Fitting a nanobody to a Roadblock/LAMTOR2 domain

Let's start with a leucine, a greasy side chain that sits right beside a charged lysine on a helical face of our target. That target is a Roadblock/LAMTOR2 domain-containing protein from Eubacteriales, and our binder is a nanobody of 123 residues. Every structure and binding effect I describe is computed, and none is measured.

Here is the target: MIVSEEMKSVIKLITELDGYKCHGLVNYKKGVSALNEDSNPTDQSNFFPQQCTSIINTLFSSLKNLNGGTPNKLIVESSNMTMLIAIVNDTYFCGIGLEPNIDYQKASLALETLRKAIKLQY

And here is the starting nanobody: QVKLEESGGGSVQAGGSLRLSCAASGHTEDPFLMGWFRQVPGKEREGVARILLDFDLTWYADSVRDRFTISQDNAKNTVYLQMNSLKLEDTAIYYCTLLASSSSSSGPSYLVWGQGTQVTVSS

The predicted pose of the binder on its target:
């Protein structure tokens, strides 16, 4: 994936959030990271592409069986992190990993902004 | 339809200051990402400063950090770029931008551009 200036700007905001741990952009058709740079630590972080892809595909199937439409957003609160995922389209999702037990309202809005920036091209 | 109205460009001597303004109208989507790009003729546009309006979160290009400040008047849907300690290399056309989407969260996104305002820094 080509990372636009708009995406870079929003990713920088995300990396400066309180409680930030990681972020990712994933091609869930392939189960791989869609970020193709590795020399800028503020633009790149670990995000579990294969594991998140499996979860997202299961949500698509489950919602289809329930006539619930398509998944749009996922929030997972665990003992050691909060994970926010936004579905961009039928190919990509983006996400933020945060420390547990924090107010993630700003992170949620930054993630929505990243989704919009990706949709400029994809 | 979102519309951007820019003002504040002009000529100034090196070391001087200018303040650009950009007012957005006809747009109500949340969150708003607004900011400034600049372009020297013959070169690619470069991001200068950005602000996420609802949260007053800002960031800057390294070349302008500590000299430029982006701010907002939330009541007027207006952003400002205060440009201090201007250098010859700051000479460019400055464009206001806004990231927008259709009224549906599943719809496409688009980037609204202002008409551009010339900033010229002379020695």
């Amino acid at each position: 994936m080509i990372v636009s200036e708009e995406m870079k700007s929003v990713i920088k905001l995300i990396t400066e959030l309180d409680g930030y741990k990681c972020h990712g952009l994933v091609n869930y058709k392939k189960g791989v990271s869609a970020l193709n740079e590795d020399s800028n630590p503020t633009d790149q972080s670990n995000f579990f592409p294969q594991q998140c892809t499996s979860i997202i595909n299961t949500l698509f199937s489950s919602l289809k069986n329930l006539n619930g439409g398509t998944p749009n957003k996922l929030i997972v609160e665990s003992s050691n992190m909060t994970m926010l995922i936004a579905i961009v389209n039928d190919t990509y999702f983006c996400g933020i990993g945060l420390e547990p037990n924090i107010d993630y309202q700003k992170a949620s809005l930054a993630l929505e902004t990243l989704r919009k920036a990706i949709k400029l091209q994809y | 339809q979102v519309k951007l109205e820019e003002s504040g460009g002009g000529s100034v001597q090196a070391g001087g200051s200018l303040r650009l303004s950009c007012a957005a109208s006809g747009h109500t989507e949340d969150p708003f990402l607004m900011g400034w790009f600049r372009q020297v003729p013959g070169k690619e546009r470069e991001g200068v400063a950005r602000i996420l309006l609802d949260f007053d979160l800002t960031w800057y290009a390294d070349s302008v950090r500590d000299r430029f400040t982006i701010s907002q008047d939330n009541a007027k849907n207006t952003v400002y770029l205060q440009m201090n300690s201007l250098k010859l290399e700051d000479t460019a056309i400055y464009y206001c931008t806004l990231l927008a989407s259709s009224s549906s969260s599943s719809g496409p996104s688009y980037l609204v551009w202002g008409q551009g305002t010339q900033v010229t820094v002379s020695s």

We number straight along each chain, without an antibody scheme. Our leucine is the target's Leu120, and its neighbour is Lys119. The nanobody meets them, along with Lys116 and Ala117, through its third binding loop, CDR3. Its CDR2 loop rests against the target's Leu13, Lys106 and Leu109 and forms a salt bridge with Glu6. Each design makes one edit to the best binder so far, which I'll call the baseline.

We begin with G107S, in CDR3, where the glycine only grazes the target's Lys119. With this edit present, the binder's hold is predicted to stay about the same. The serine grazes that lysine too, apparently adding little, so we keep the glycine.

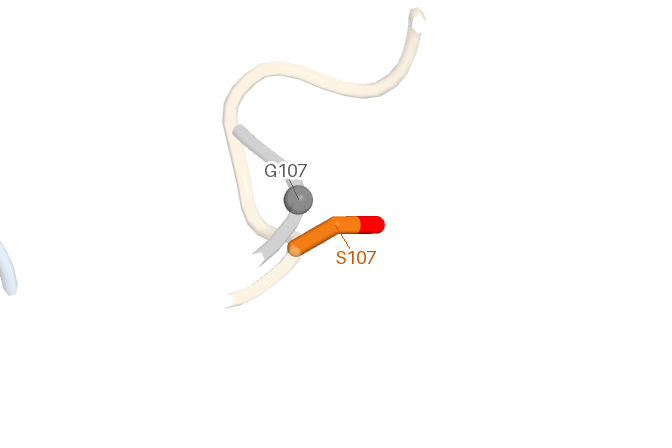
G107S has no target residue near enough to draw; close-ups show the old side chain in gray, the new in orange and any target residues in blue. Here and below, any dashes link polar atoms that lie close in one sampled model; the description keeps to bonds found in a majority of the models.

Next comes S109F. The binder's Ser109, also in CDR3, hydrogen bonds to the backbone of the target's Lys116 and lies against Lys119 and Leu120. In this binder, the edit reduces predicted binding. The complex cannot be modelled reliably, so there are no new contacts to read, but a ring may be too bulky this close to the helix. The baseline stands.

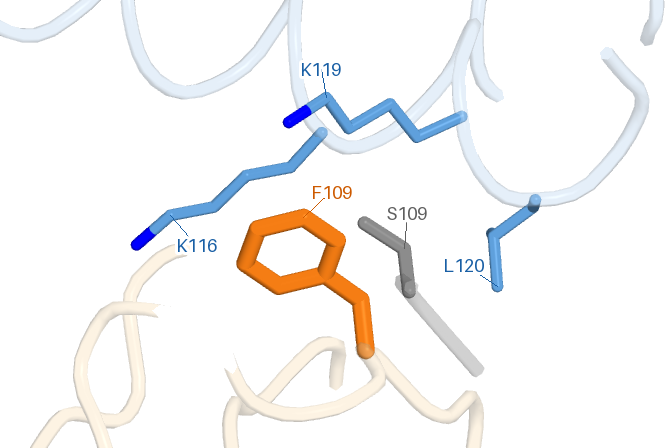
S109F is shown with the target's Lys116, Lys119 and Leu120.

S109Y replaces the same hydrogen-bonding serine with tyrosine, which also carries a hydroxyl. Grafting it onto the baseline loosens the modelled grip, and the binder's placement is again uncertain. Tyrosine holds its hydroxyl at the far end of a ring, probably too far out to stand in for serine's. We leave it behind.

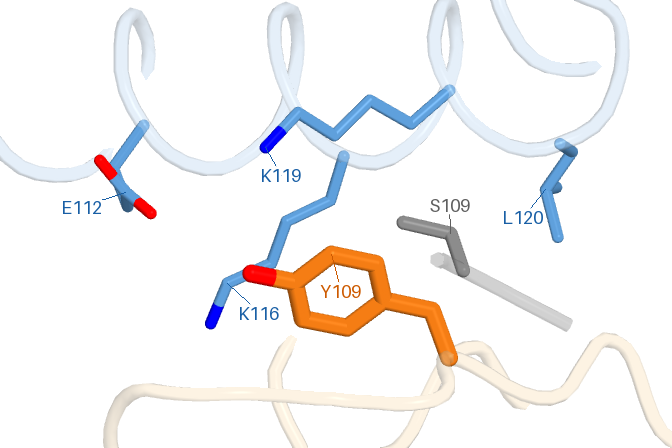
S109Y appears beside the target's Glu112, Lys116, Lys119 and Leu120.

Now take L99D, in CDR3, where the leucine contacts the target's Ala117 and Leu120. The prediction flags a possible loss of affinity, and no dependable arrangement emerges. A carboxylate would have to shed water to sit against those nonpolar residues, and the target's nearby Glu6 might repel it. Leucine stays.

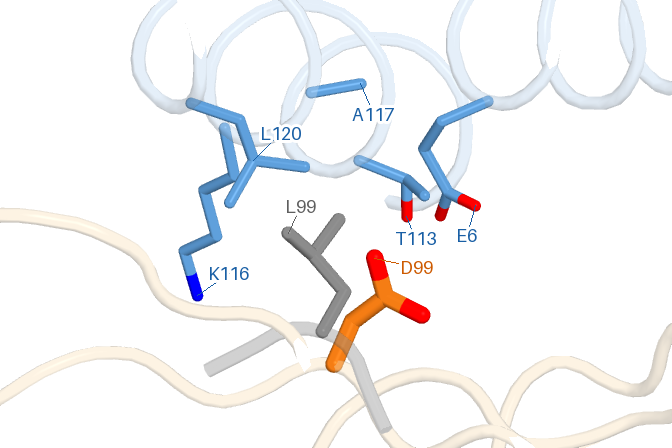
L99D is drawn among the target's Glu6, Thr113, Lys116, Ala117 and Leu120.

With S109W, tryptophan replaces the serine that sits against the target's Lys116, Lys119 and Leu120. Provided this edit is present, the hold is expected to loosen sharply. No trustworthy pose results, and we discard the design. The largest ring fares worse than the two smaller ones, which suggests a shortage of room.

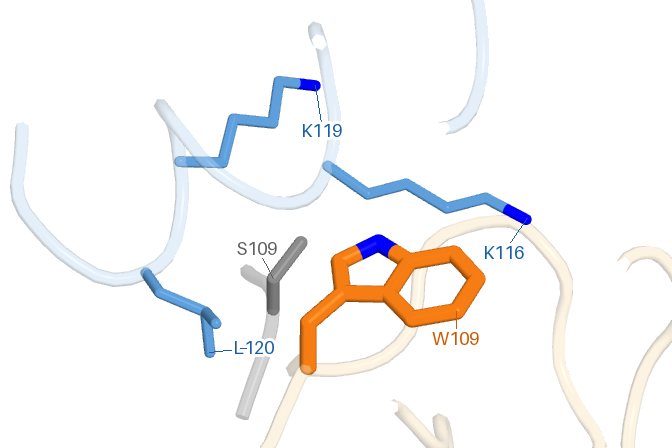
S109W is shown with the target's Lys116, Lys119 and Leu120.

S109A takes away only the hydroxyl, the group that bonds to the backbone of the target's Lys116. Here the edit leaves predicted binding essentially unaltered. Alanine loses the hydrogen bond but lies against Lys116 and Lys119. Elsewhere, the binder's Pro31, Arg50 and Leu52 pick up contacts with the target's Leu109, Ser9 and Ala110, respectively. Small size may matter more than the bond, or those contacts may compensate. With no gain, we keep serine.

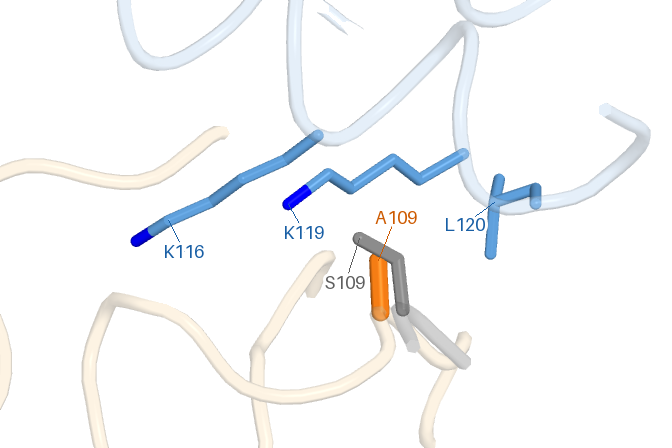
S109A appears beside the target's Lys116, Lys119 and Leu120.

Let's move to CDR2 for L52F, where the leucine just brushes the target's Thr113. Adding this edit to the baseline leaves the computed grip about unchanged. The ring does settle against Ser9, Val10 and Thr113 on the target, so it seems to fit, but more contact does not automatically make a better design. We don't carry it forward.

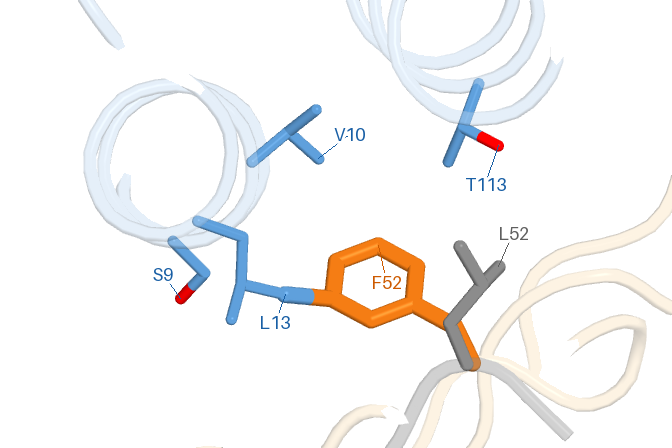
L52F is drawn with the target's Ser9, Val10, Leu13 and Thr113.

Back in CDR3, Y110N replaces a tyrosine that makes glancing contact with the target's Leu120. The prediction flags this one as possibly neutral for affinity. Asparagine rests on Leu120 and hydrogen bonds to its backbone, and the whole binder shifts. Its Phe32 reaches the target's Ala117, while its Arg50 gains contact and a hydrogen bond with Ser9 but loses the salt bridge to Glu6. The binder's Ser105 and Ser109 also lose their hydrogen bonds. Gains and losses plausibly cancel, and the baseline stands.

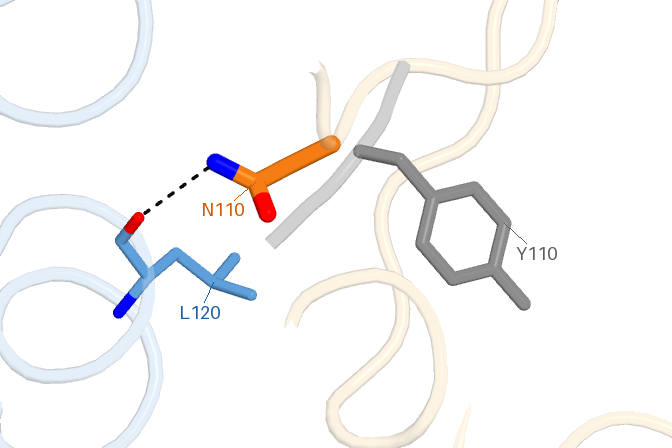
Y110N is shown with the target's Leu120, the old binder laid onto the new pose.

Over in CDR1, L33I moves the branch point of a side chain that lightly touches the target's Thr113. With it in place, the binder's hold is predicted to tighten. Isoleucine now lies against the target's Glu6, and the binder's Phe32 and Leu57 gain contacts with Ala117 and Leu13, respectively. Branching nearer the backbone may help seat the surrounding loops. This design becomes our baseline.

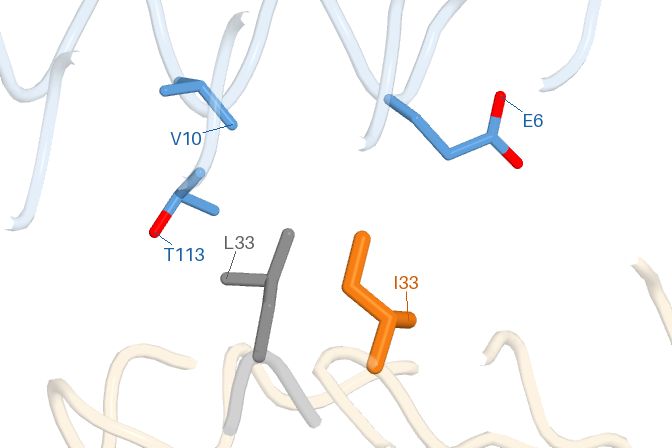
L33I appears with the target's Glu6, Val10 and Thr113.

On that baseline we try L52V. The binder's Leu52 now skims the target's Ser9, Val10 and Leu13. In this binder, the edit greatly reduces predicted binding. Valine manages only a faint contact with the target's Thr113. Since phenylalanine is tolerated on the earlier baseline, the position may need reach, though such light contacts hardly explain so large a drop. We keep leucine.

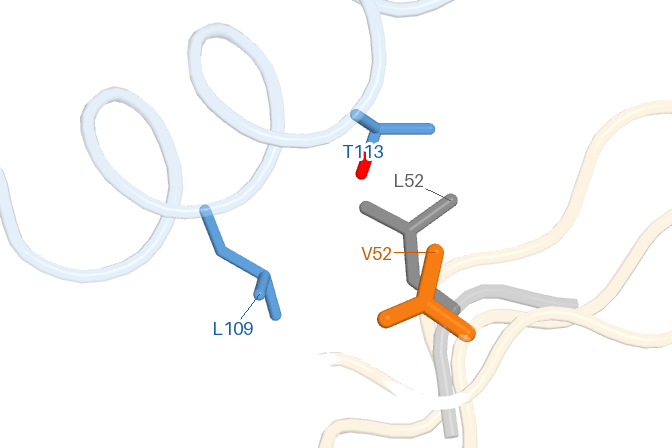
L52V is shown with the target's Leu109 and Thr113, the old binder laid onto the new pose.

D56S removes a negative charge from CDR2, at a residue with no lasting contact with the target. Grafted onto the baseline, it leaves the expected grip much as it is. Serine finds no steady partner either, which probably explains the indifference. Aspartate stays.

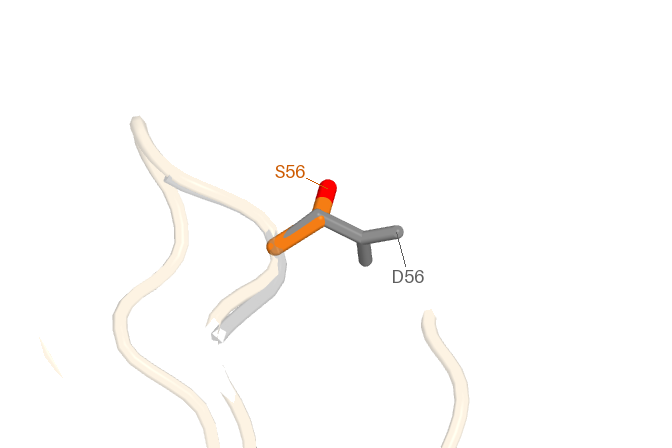
D56S is shown with no target residue close enough to draw.

Now consider L99A. In the present baseline, the binder's Leu99 leans on the target's Glu6 and Leu120. The prediction flags a possible gain in affinity. Alanine keeps only the Leu120 contact, but the binder's Phe32 now meets Thr113 and its Leu52 meets Ser9. Trimming the side chain may let those residues settle closer, without the charge that aspartate brings to this spot. L99A joins L33I in the baseline.

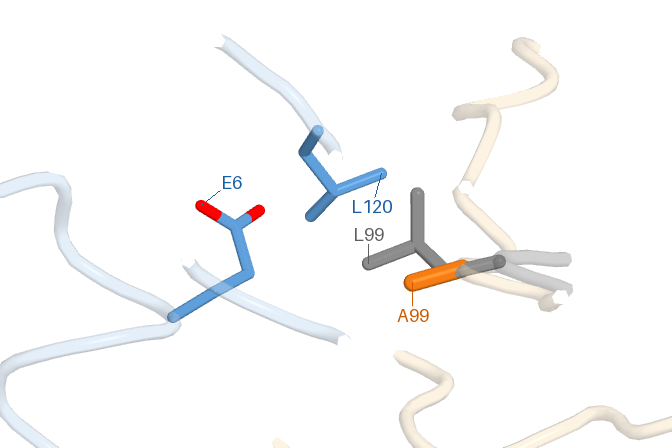
L99A is drawn with the target's Glu6 and Leu120.

S105T adds a methyl group in CDR3, where the serine makes a backbone hydrogen bond to the target's Lys119. With this edit, the modelled hold stays about level. Threonine keeps that bond and also touches the target's Asn72. A bond made through the backbone need not depend much on the side chain, and the added contact seems worth little. We stay with serine.

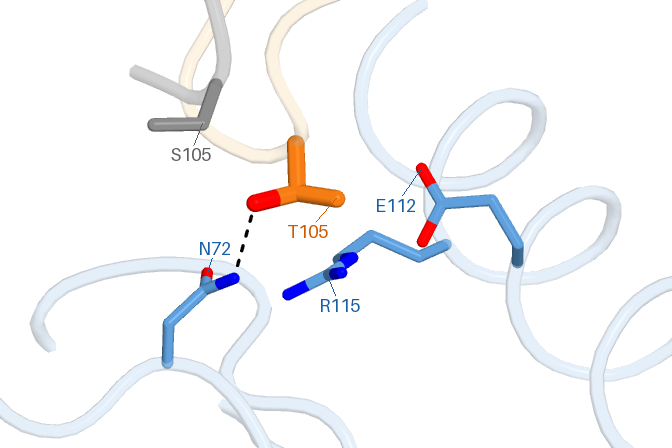
S105T appears with the target's Asn72, Glu112 and Arg115.

F32W enlarges a CDR1 ring that by now lies across the target's Thr113, Lys116, Ala117 and Leu120. In this binder, the edit weakens computed binding. Tryptophan keeps those partners and reaches Glu6 as well, but the binder's Ile33 loses its own contact with Glu6. The bigger ring may be crowding out its neighbour, and we keep phenylalanine.

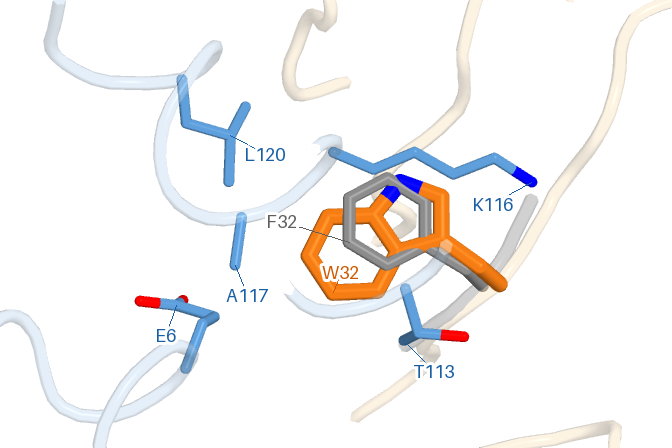
F32W is drawn among the target's Glu6, Thr113, Lys116, Ala117 and Leu120.

L57K puts a positive charge in CDR2, where the leucine rests against the target's Leu13. Grafting it onto the baseline improves the predicted grip. Lysine still contacts Leu13 and adds a salt bridge to the target's Glu16. Its hydrocarbon stem appears to do the leucine's job while its charged tip finds a partner. We carry L57K forward.

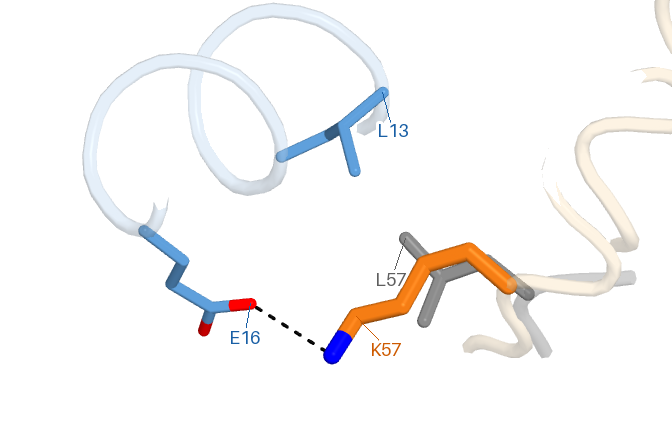
L57K is shown with the target's Leu13 and Glu16.

F32D puts aspartate in place of the ring that spans the target's Thr113, Lys116, Ala117 and Leu120. The prediction flags a possible large loss of affinity, and the binder has no reliable placement. You might expect an acid to pair with Lys116, but a short, charged side chain probably cannot cover this largely nonpolar patch. Phenylalanine stays.

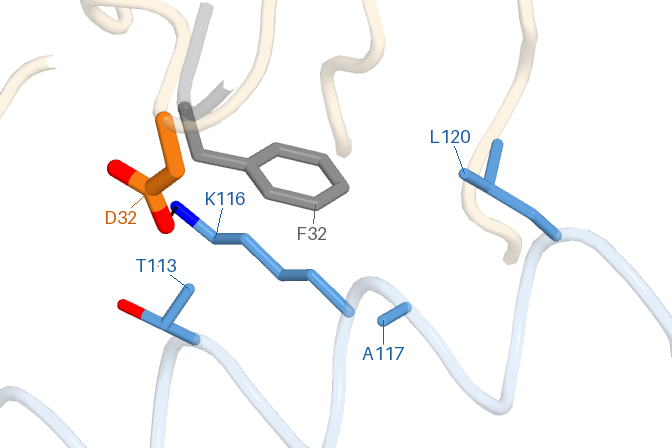
F32D appears with the target's Thr113, Lys116, Ala117 and Leu120.

So our best design carries L33I, L99A and L57K. It is predicted to bind far better than the starting nanobody, and its interface is modelled with confidence.

Here is its sequence: QVKLEESGGGSVQAGGSLRLSCAASGHTEDPFIMGWFRQVPGKEREGVARILLDFDKTWYADSVRDRFTISQDNAKNTVYLQMNSLKLEDTAIYYCTLAASSSSSSGPSYLVWGQGTQVTVSS

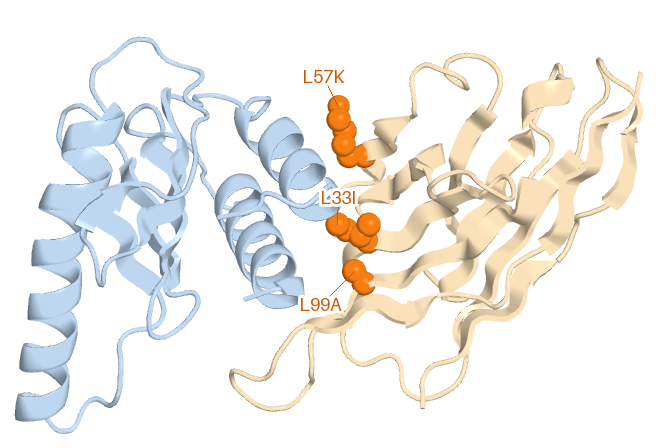
The whole final complex has the target in pale blue, the binder in pale orange and the side chains that differ from the start as orange spheres.

What, then, does this target want from a binder? Over its Thr113, Lys116, Ala117 and Leu120, the predictions favor phenylalanine at binder position 32, with a small, nonpolar alanine at 99 also meeting Leu120. They favor a small residue at 109, serine or alanine, and isoleucine at 33 against the target's Glu6.

Around the target's Ser9, Val10 and Leu13, they favor a side chain with leucine's reach at binder position 52, and a lysine at 57 that can both touch Leu13 and pair with Glu16. The final model also has the binder's Phe55 against the target's Leu13, Lys106, Leu109 and Ala110, and salt bridges from the binder's Asp30 to Lys116 and from its Arg50 to Glu5, though no edit tests those positions.

As for what to avoid in the binder, the predictions argue against rings at 109, aspartate at 32 or 99, tryptophan at 32 and valine at 52. They favor side chains sized to the room available, with charge placed where it can reach a partner while the nonpolar contacts stay intact.